Swaps in a nanobody designed against a cyanobacterial protein

The target is the methylated-DNA-[protein]-cysteine S-methyltransferase DNA binding domain-containing protein from Cyanophyceae.

Target sequence: MAKSAAFARIKSQVLTLTYSIPVGRVSTYRSLGEHLDVMPRHVAYILTTLKEEEKADLPWYRVVSDNGAVSAPNPVKAKAQMELLAAEGVAIGPQKTILNFAAIFVAAPDLASGIPPQKRSHPAPELSD

Starting nanobody, numbered sequentially along the chain: QVQLQESGGGLVQAGGSLRLSCAGSGRIFPGSFLAWFRQAPGKEREFVSSILKSGFEPVYRDSVKGRFTIARDNAANAVYLQMNSLKPEDTAVYYCAALSLALAKAYWGQGTQVTVSS

All structures and effects described here are a model's predictions, plausible but untested by experiment.

Step 1 takes the starting nanobody as the parent sequence and swaps serine 54 to tyrosine, alanine 104 to leucine and alanine 106 to tyrosine. Ser54 in CDR2 has no lasting contact; in CDR3, Ala104 rests on target Trp60 and Lys77, and Ala106 grazes target Glu83. Predicted affinity falls sharply. No reliable complex emerges, and the three enlargements cannot be judged separately.

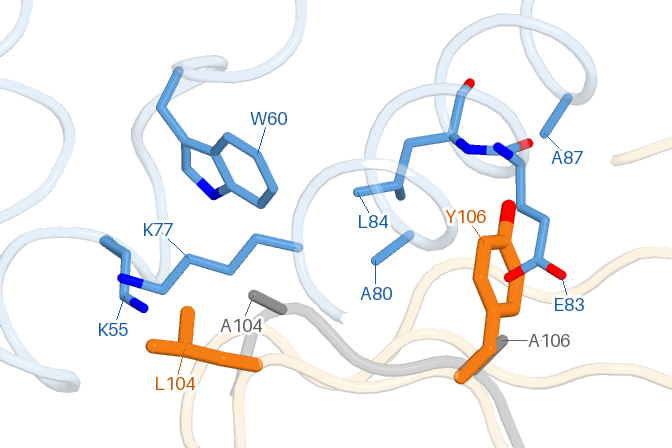
Leu104 and Tyr106 are overlaid on the parent pose near target Trp60, Lys77 and Glu83, with old side chains gray, new ones orange and target residues blue. In every panel, a dashed line is a polar contact in that particular model; only those that persist from model to model count as bonds in the text.

Step 2 swaps phenylalanine 33 to tryptophan and alanine 104 to leucine. Phe33 in CDR1 lies against target Tyr61, and Ala104 against target Trp60 and Lys77. This is a much poorer predicted binder, with no dependable placement. Suspicion falls on Leu104, common to both steps, whose greasy side chain may be ill suited beside a charged lysine.

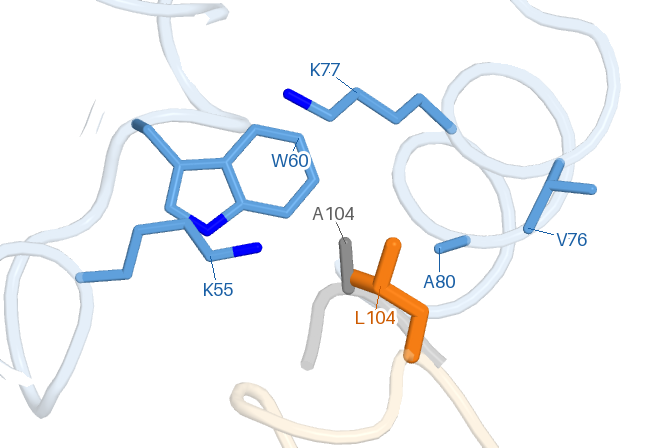
The swap to Leu104 is shown with target Lys55, Trp60 and Lys77.

Step 3 swaps valine 59 to glutamate in CDR2, where the valine contacts target Glu88. Predicted binding is far weaker. Glu59 still meets that residue, and binder Leu101 adds a contact with target Leu84. Repulsion between the two neighboring carboxylates is the likely cost.

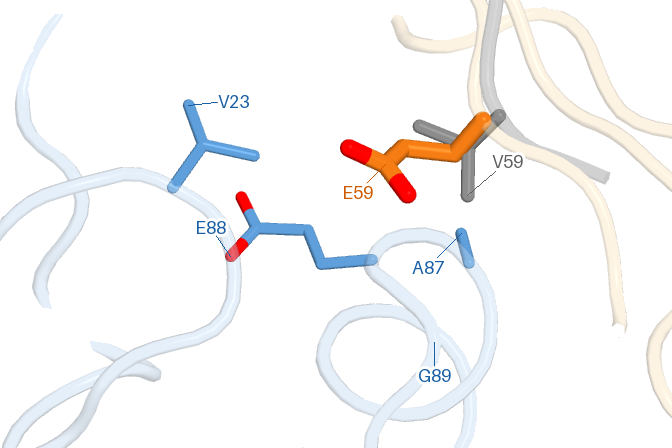
The swap to Glu59 is shown with target Val23 and Glu88.

Step 4 swaps leucine 103 to valine, at a CDR3 position that leans on target Glu52. Predicted affinity drops steeply, and the binding arrangement becomes uncertain. Valine is shorter and branches next to the backbone, so it may lose reach or distort the loop.

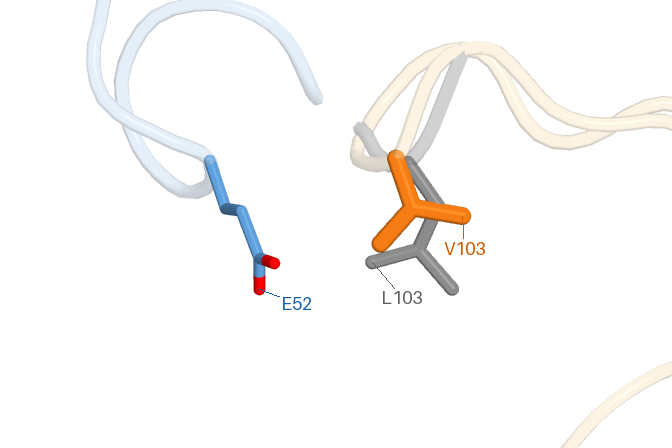
The swap to Val103 appears beside target Glu52.

Step 5 swaps phenylalanine 33 to isoleucine and leucine 101 to isoleucine. Both old residues touch target Tyr61; Leu101 in CDR3 also meets target Ala56 and makes a backbone hydrogen bond to target Trp60. Predicted affinity rises, and this becomes the parent sequence. Ile101 keeps the hydrogen bond and the tyrosine contact, Ile33 only brushes the target, and binder Ala102 loses its packing against target Glu52 and Ala56. These thinner contacts do not explain the gain, and neither swap can be credited alone.

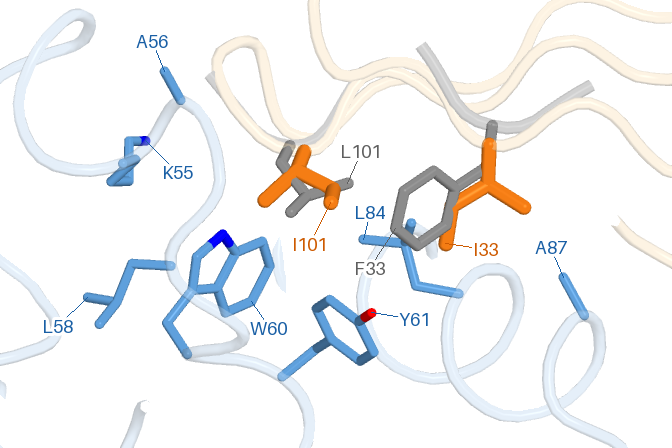
The swaps to Ile33 and Ile101 are shown with target Ala56, Trp60 and Tyr61.

Step 6 makes three CDR3 swaps: leucine 99 to isoleucine, alanine 102 to lysine and alanine 106 to valine. Leu99 sits against target Glu83 and Leu84, the Ala102 backbone hydrogen-bonds to target Lys55, and Ala106 skims target Glu83. The variant is expected to be a much weaker binder. The model cannot place it reliably, leaving the cause open.

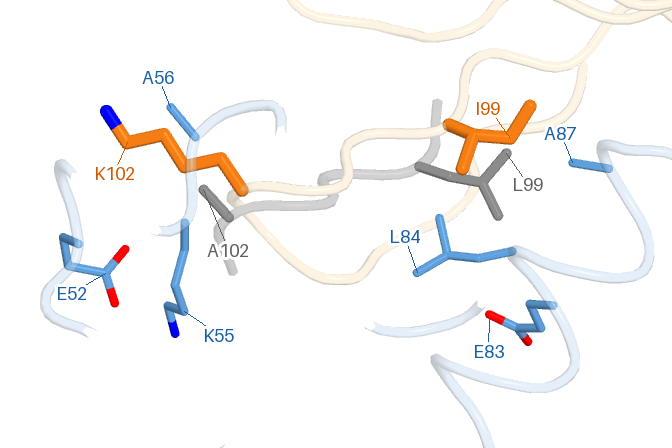
The swaps to Ile99 and Lys102 appear with target Glu52, Lys55, Glu83 and Leu84.

Step 7 swaps only leucine 99 to isoleucine, against target Glu83 and Leu84. Predicted binding is weaker. Ile99 touches the same two residues, which suggests that leucine's shape matters beyond its hydrophobicity.

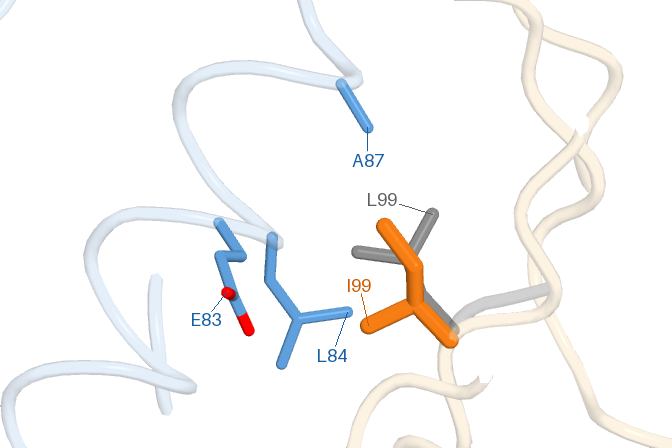
The swap to Ile99 is shown with target Glu83, Leu84 and Ala87.

Step 8 swaps valine 59 to tyrosine and alanine 106 to tyrosine. Val59 rests on target Glu88, while Ala106 just reaches target Glu83. The pair is predicted to diminish binding greatly, and no convincing complex forms. One or both sites may lack room for a ring.

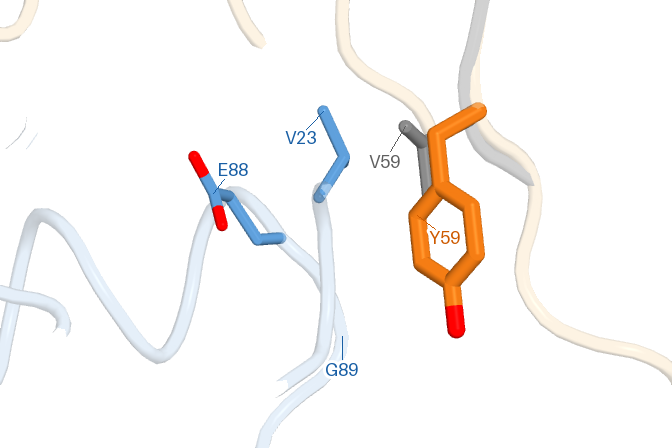
Tyr59 is overlaid on the parent pose near target Val23, Glu88 and Gly89.

Step 9 swaps phenylalanine 56 to tyrosine in CDR2, where the ring lies on target Val23. The result is a better predicted binder and the new parent sequence. Tyr56 keeps that contact, and binder framework residue Phe37 gains one with target Glu83. The hydroxyl makes no evident bond to the target, so a small shift in seating may be responsible.

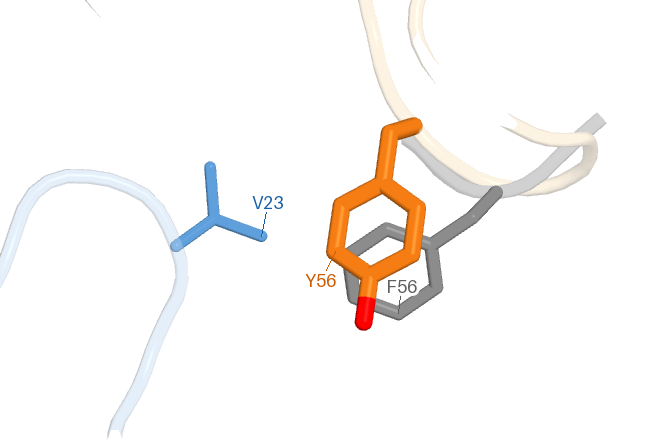
The swap to Tyr56 appears beside target Val23.

Step 10 swaps tyrosine 56 to aspartate and alanine 104 to glutamate. The old residues touch target Val23 and Trp60, respectively. Predicted affinity is essentially unchanged, and the parent sequence stays. Glu104 keeps the tryptophan contact and forms salt bridges with target Lys55 and Lys77, while Asp56 has no stable partner. Elsewhere, contacts are gained with target Ala87 and Gly89 and lost with target Glu83. The gains and losses plausibly cancel.

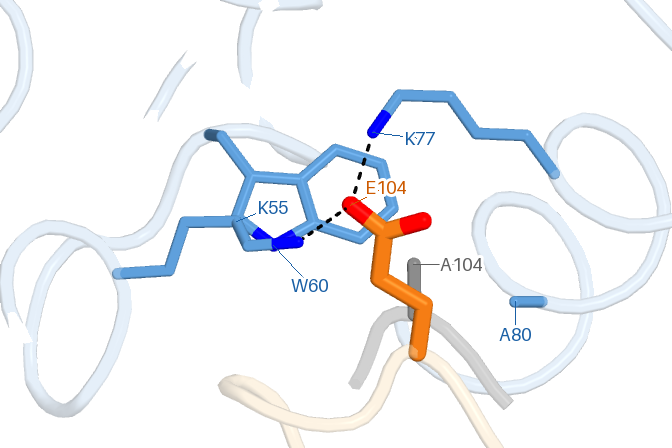
The swap to Glu104 is shown with target Lys55, Trp60 and Lys77.

Step 11 swaps serine 50 to leucine and tyrosine 56 to leucine. Ser50 in CDR2 nestles against target Ala87 and hydrogen-bonds to its backbone; Tyr56 covers target Val23. Predicted binding is much weaker, with no settled orientation. Leucine cannot replace the serine's hydrogen bond and may crowd the site, though either swap could contribute.

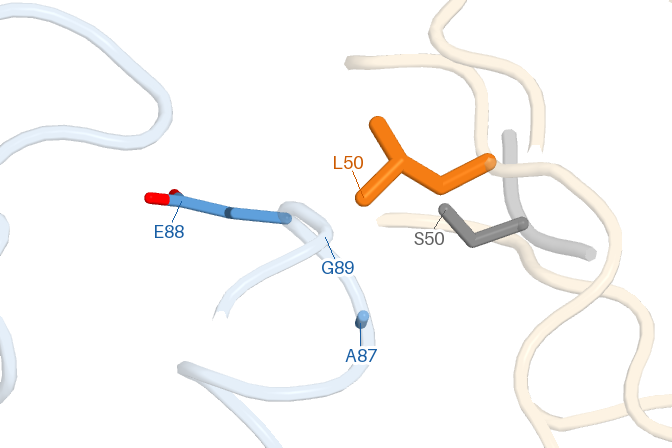
The swap to Leu50 appears with target Ala87, Glu88 and Gly89.

Step 12 swaps serine 50 to threonine and leucine 103 to serine. Ser50 bonds to the backbone of target Ala87, and Leu103 contacts target Glu52. Predicted affinity falls. Thr50 preserves the hydrogen bond, whereas Ser103 hardly reaches its partner. That lost packing is the likelier cause, although other contacts shift too.

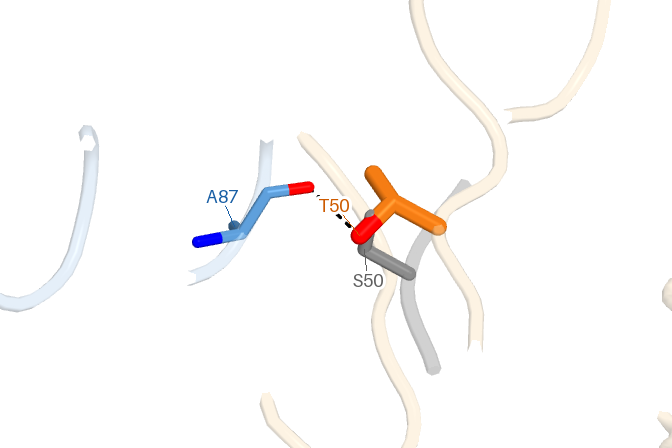
The swap to Thr50 is shown beside target Ala87.

Step 13 swaps lysine 53 to valine, leucine 99 to threonine and isoleucine 101 to leucine. Lys53 in CDR2 grazes target Asp57, Leu99 meets target Glu83 and Leu84, and Ile101 engages target Trp60 and Tyr61. A far weaker binder is expected, and its position is unresolved. The starting nanobody accommodates Leu101, making the other two swaps the stronger suspects.

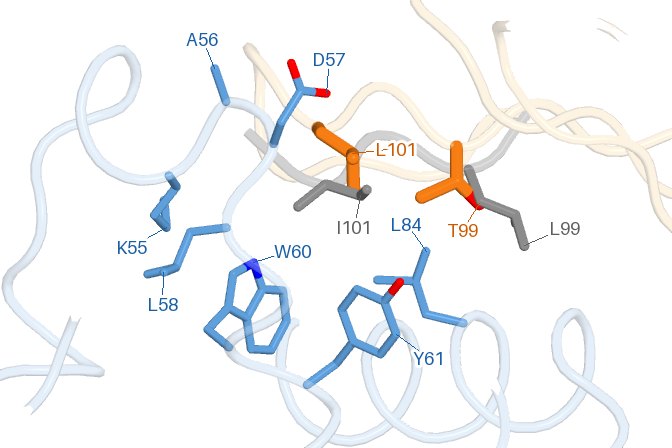
Thr99 and Leu101 are overlaid on the parent pose near target Trp60, Tyr61 and Leu84.

Step 14 swaps leucine 99 to tryptophan at the contact with target Glu83 and Leu84. The swap is predicted to diminish binding severely. No trustworthy complex results, perhaps because the indole is too bulky to fit against this target helix.

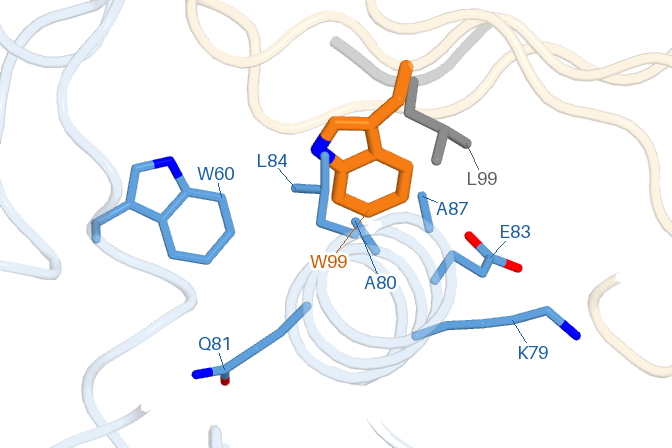
Trp99 is overlaid on the parent pose near target Ala80, Glu83 and Leu84.

Step 15 swaps leucine 99 to lysine, again facing target Glu83 and Leu84. Predicted affinity falls a long way, and the model finds no firm placement. Despite the nearby glutamate, burying a charge against the target's leucine is probably costly.

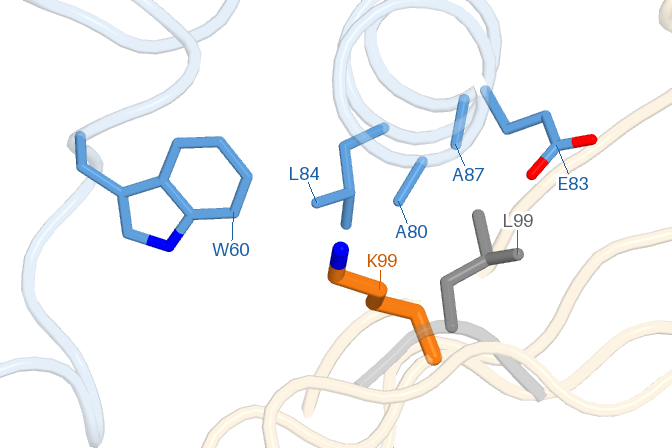
Lys99 is overlaid on the parent pose near target Glu83, Leu84 and Ala87.

Step 16 swaps lysine 53 to serine and serine 100 to alanine. Lys53 lightly touches target Asp57, and Ser100 in CDR3 has no consistent partner. This is a far poorer predicted binder. Neither new residue holds the target; binder Ile33 gains packing on target Leu84, while binder Phe37 and Trp108 lose theirs on target Glu83. Lost charge attraction or an altered loop shape could be the cause.

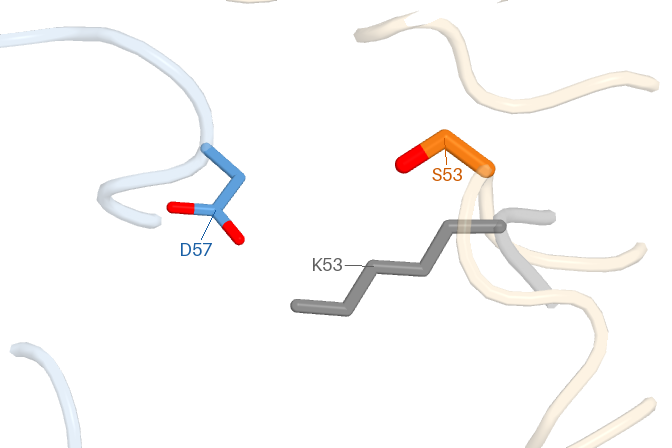
The swap to Ser53 appears beside target Asp57.

Step 17 swaps serine 50 to threonine, leucine 99 to tryptophan and serine 100 to histidine. Ser50 bonds to target Ala87, Leu99 lies on target Glu83 and Leu84, and Ser100 makes no regular contact. Predicted binding is again much weaker, with no credible complex. Trp99 may be enough to explain this, given step 14.

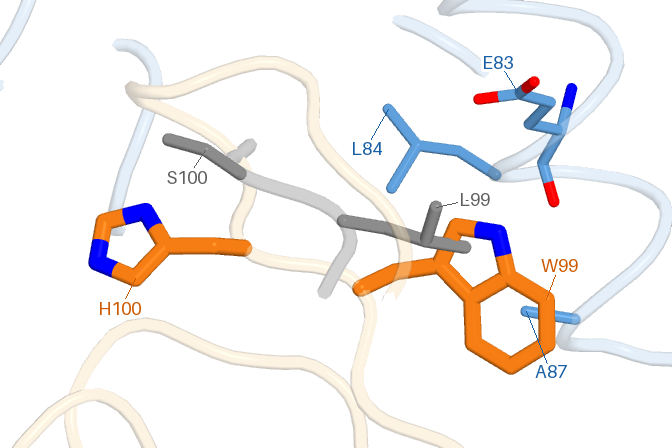
The swaps to Trp99 and His100 are shown with target Glu83, Leu84 and Ala87.

Step 18 swaps leucine 52 to phenylalanine, tyrosine 56 to aspartate and alanine 104 to glutamate. Leu52 in CDR2 only brushes target Val23, Ala87 and Glu88, Tyr56 rests on target Val23, and Ala104 on target Trp60. The combination is predicted to boost binding and becomes the parent sequence. Phe52 presses against target Val23 and Glu88, Glu104 forms salt bridges with target Lys55 and Lys77, and Asp56 stays free. Only Phe52 distinguishes this from step 10, so it supplies the gain in this setting, probably by replacing the packing that Tyr56 provided.

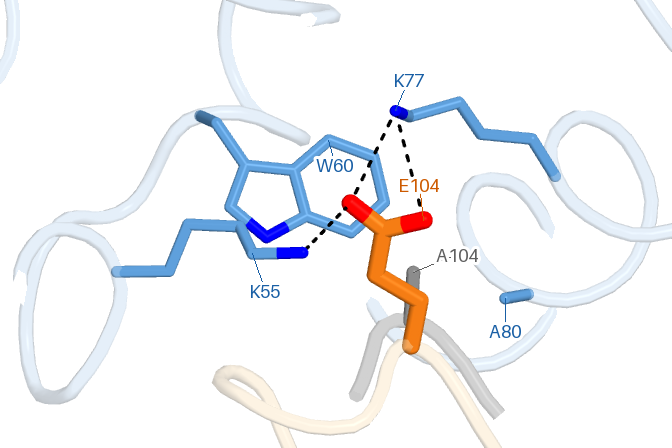
The swap to Glu104 appears with target Lys55, Trp60, Lys77 and Ala80.

The best design overall carries Ile33, Phe52, Asp56, Ile101 and Glu104. Its interface is confidently modelled, and it is expected to be a far stronger binder than the starting nanobody.

Final sequence: QVQLQESGGGLVQAGGSLRLSCAGSGRIFPGSILAWFRQAPGKEREFVSSIFKSGDEPVYRDSVKGRFTIARDNAANAVYLQMNSLKPEDTAVYYCAALSIALEKAYWGQGTQVTVSS

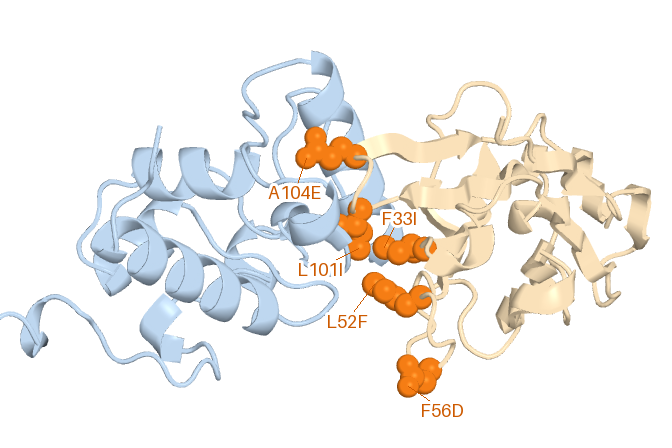
The whole final complex is shown with the target pale blue, the binder pale orange and side chains that differ from the start as orange spheres.

For this target, the predictions favor a CDR3 with leucine at 99 against target Glu83, Leu84 and Ala87, and leucine at 103 against target Glu52. Binder Ile101 covers target Tyr61, and the backbones of Ile101 and Ala102 bond to target Trp60 and Lys55. Glutamate at binder position 104 complements target Lys55 and Lys77, though it is never tested alone. In CDR2, they favor a small hydroxyl at 50 for the backbone of target Ala87, an aromatic ring at 52 or 56 over target Val23, lysine at 53 for a salt bridge with target Asp57, and valine at 59. The binder's framework aromatics Phe37, Phe47 and Trp108 complete the interface along target Glu83, Ala86 and Ala87.

The predictions argue against reshaping, enlarging or charging binder Leu99, shortening Leu103, or placing an acid at 59 beside target Glu88. On the less certain evidence of combined swaps, they also disfavor leucine at binder positions 50 and 104, larger residues at 106, and removal of Lys53.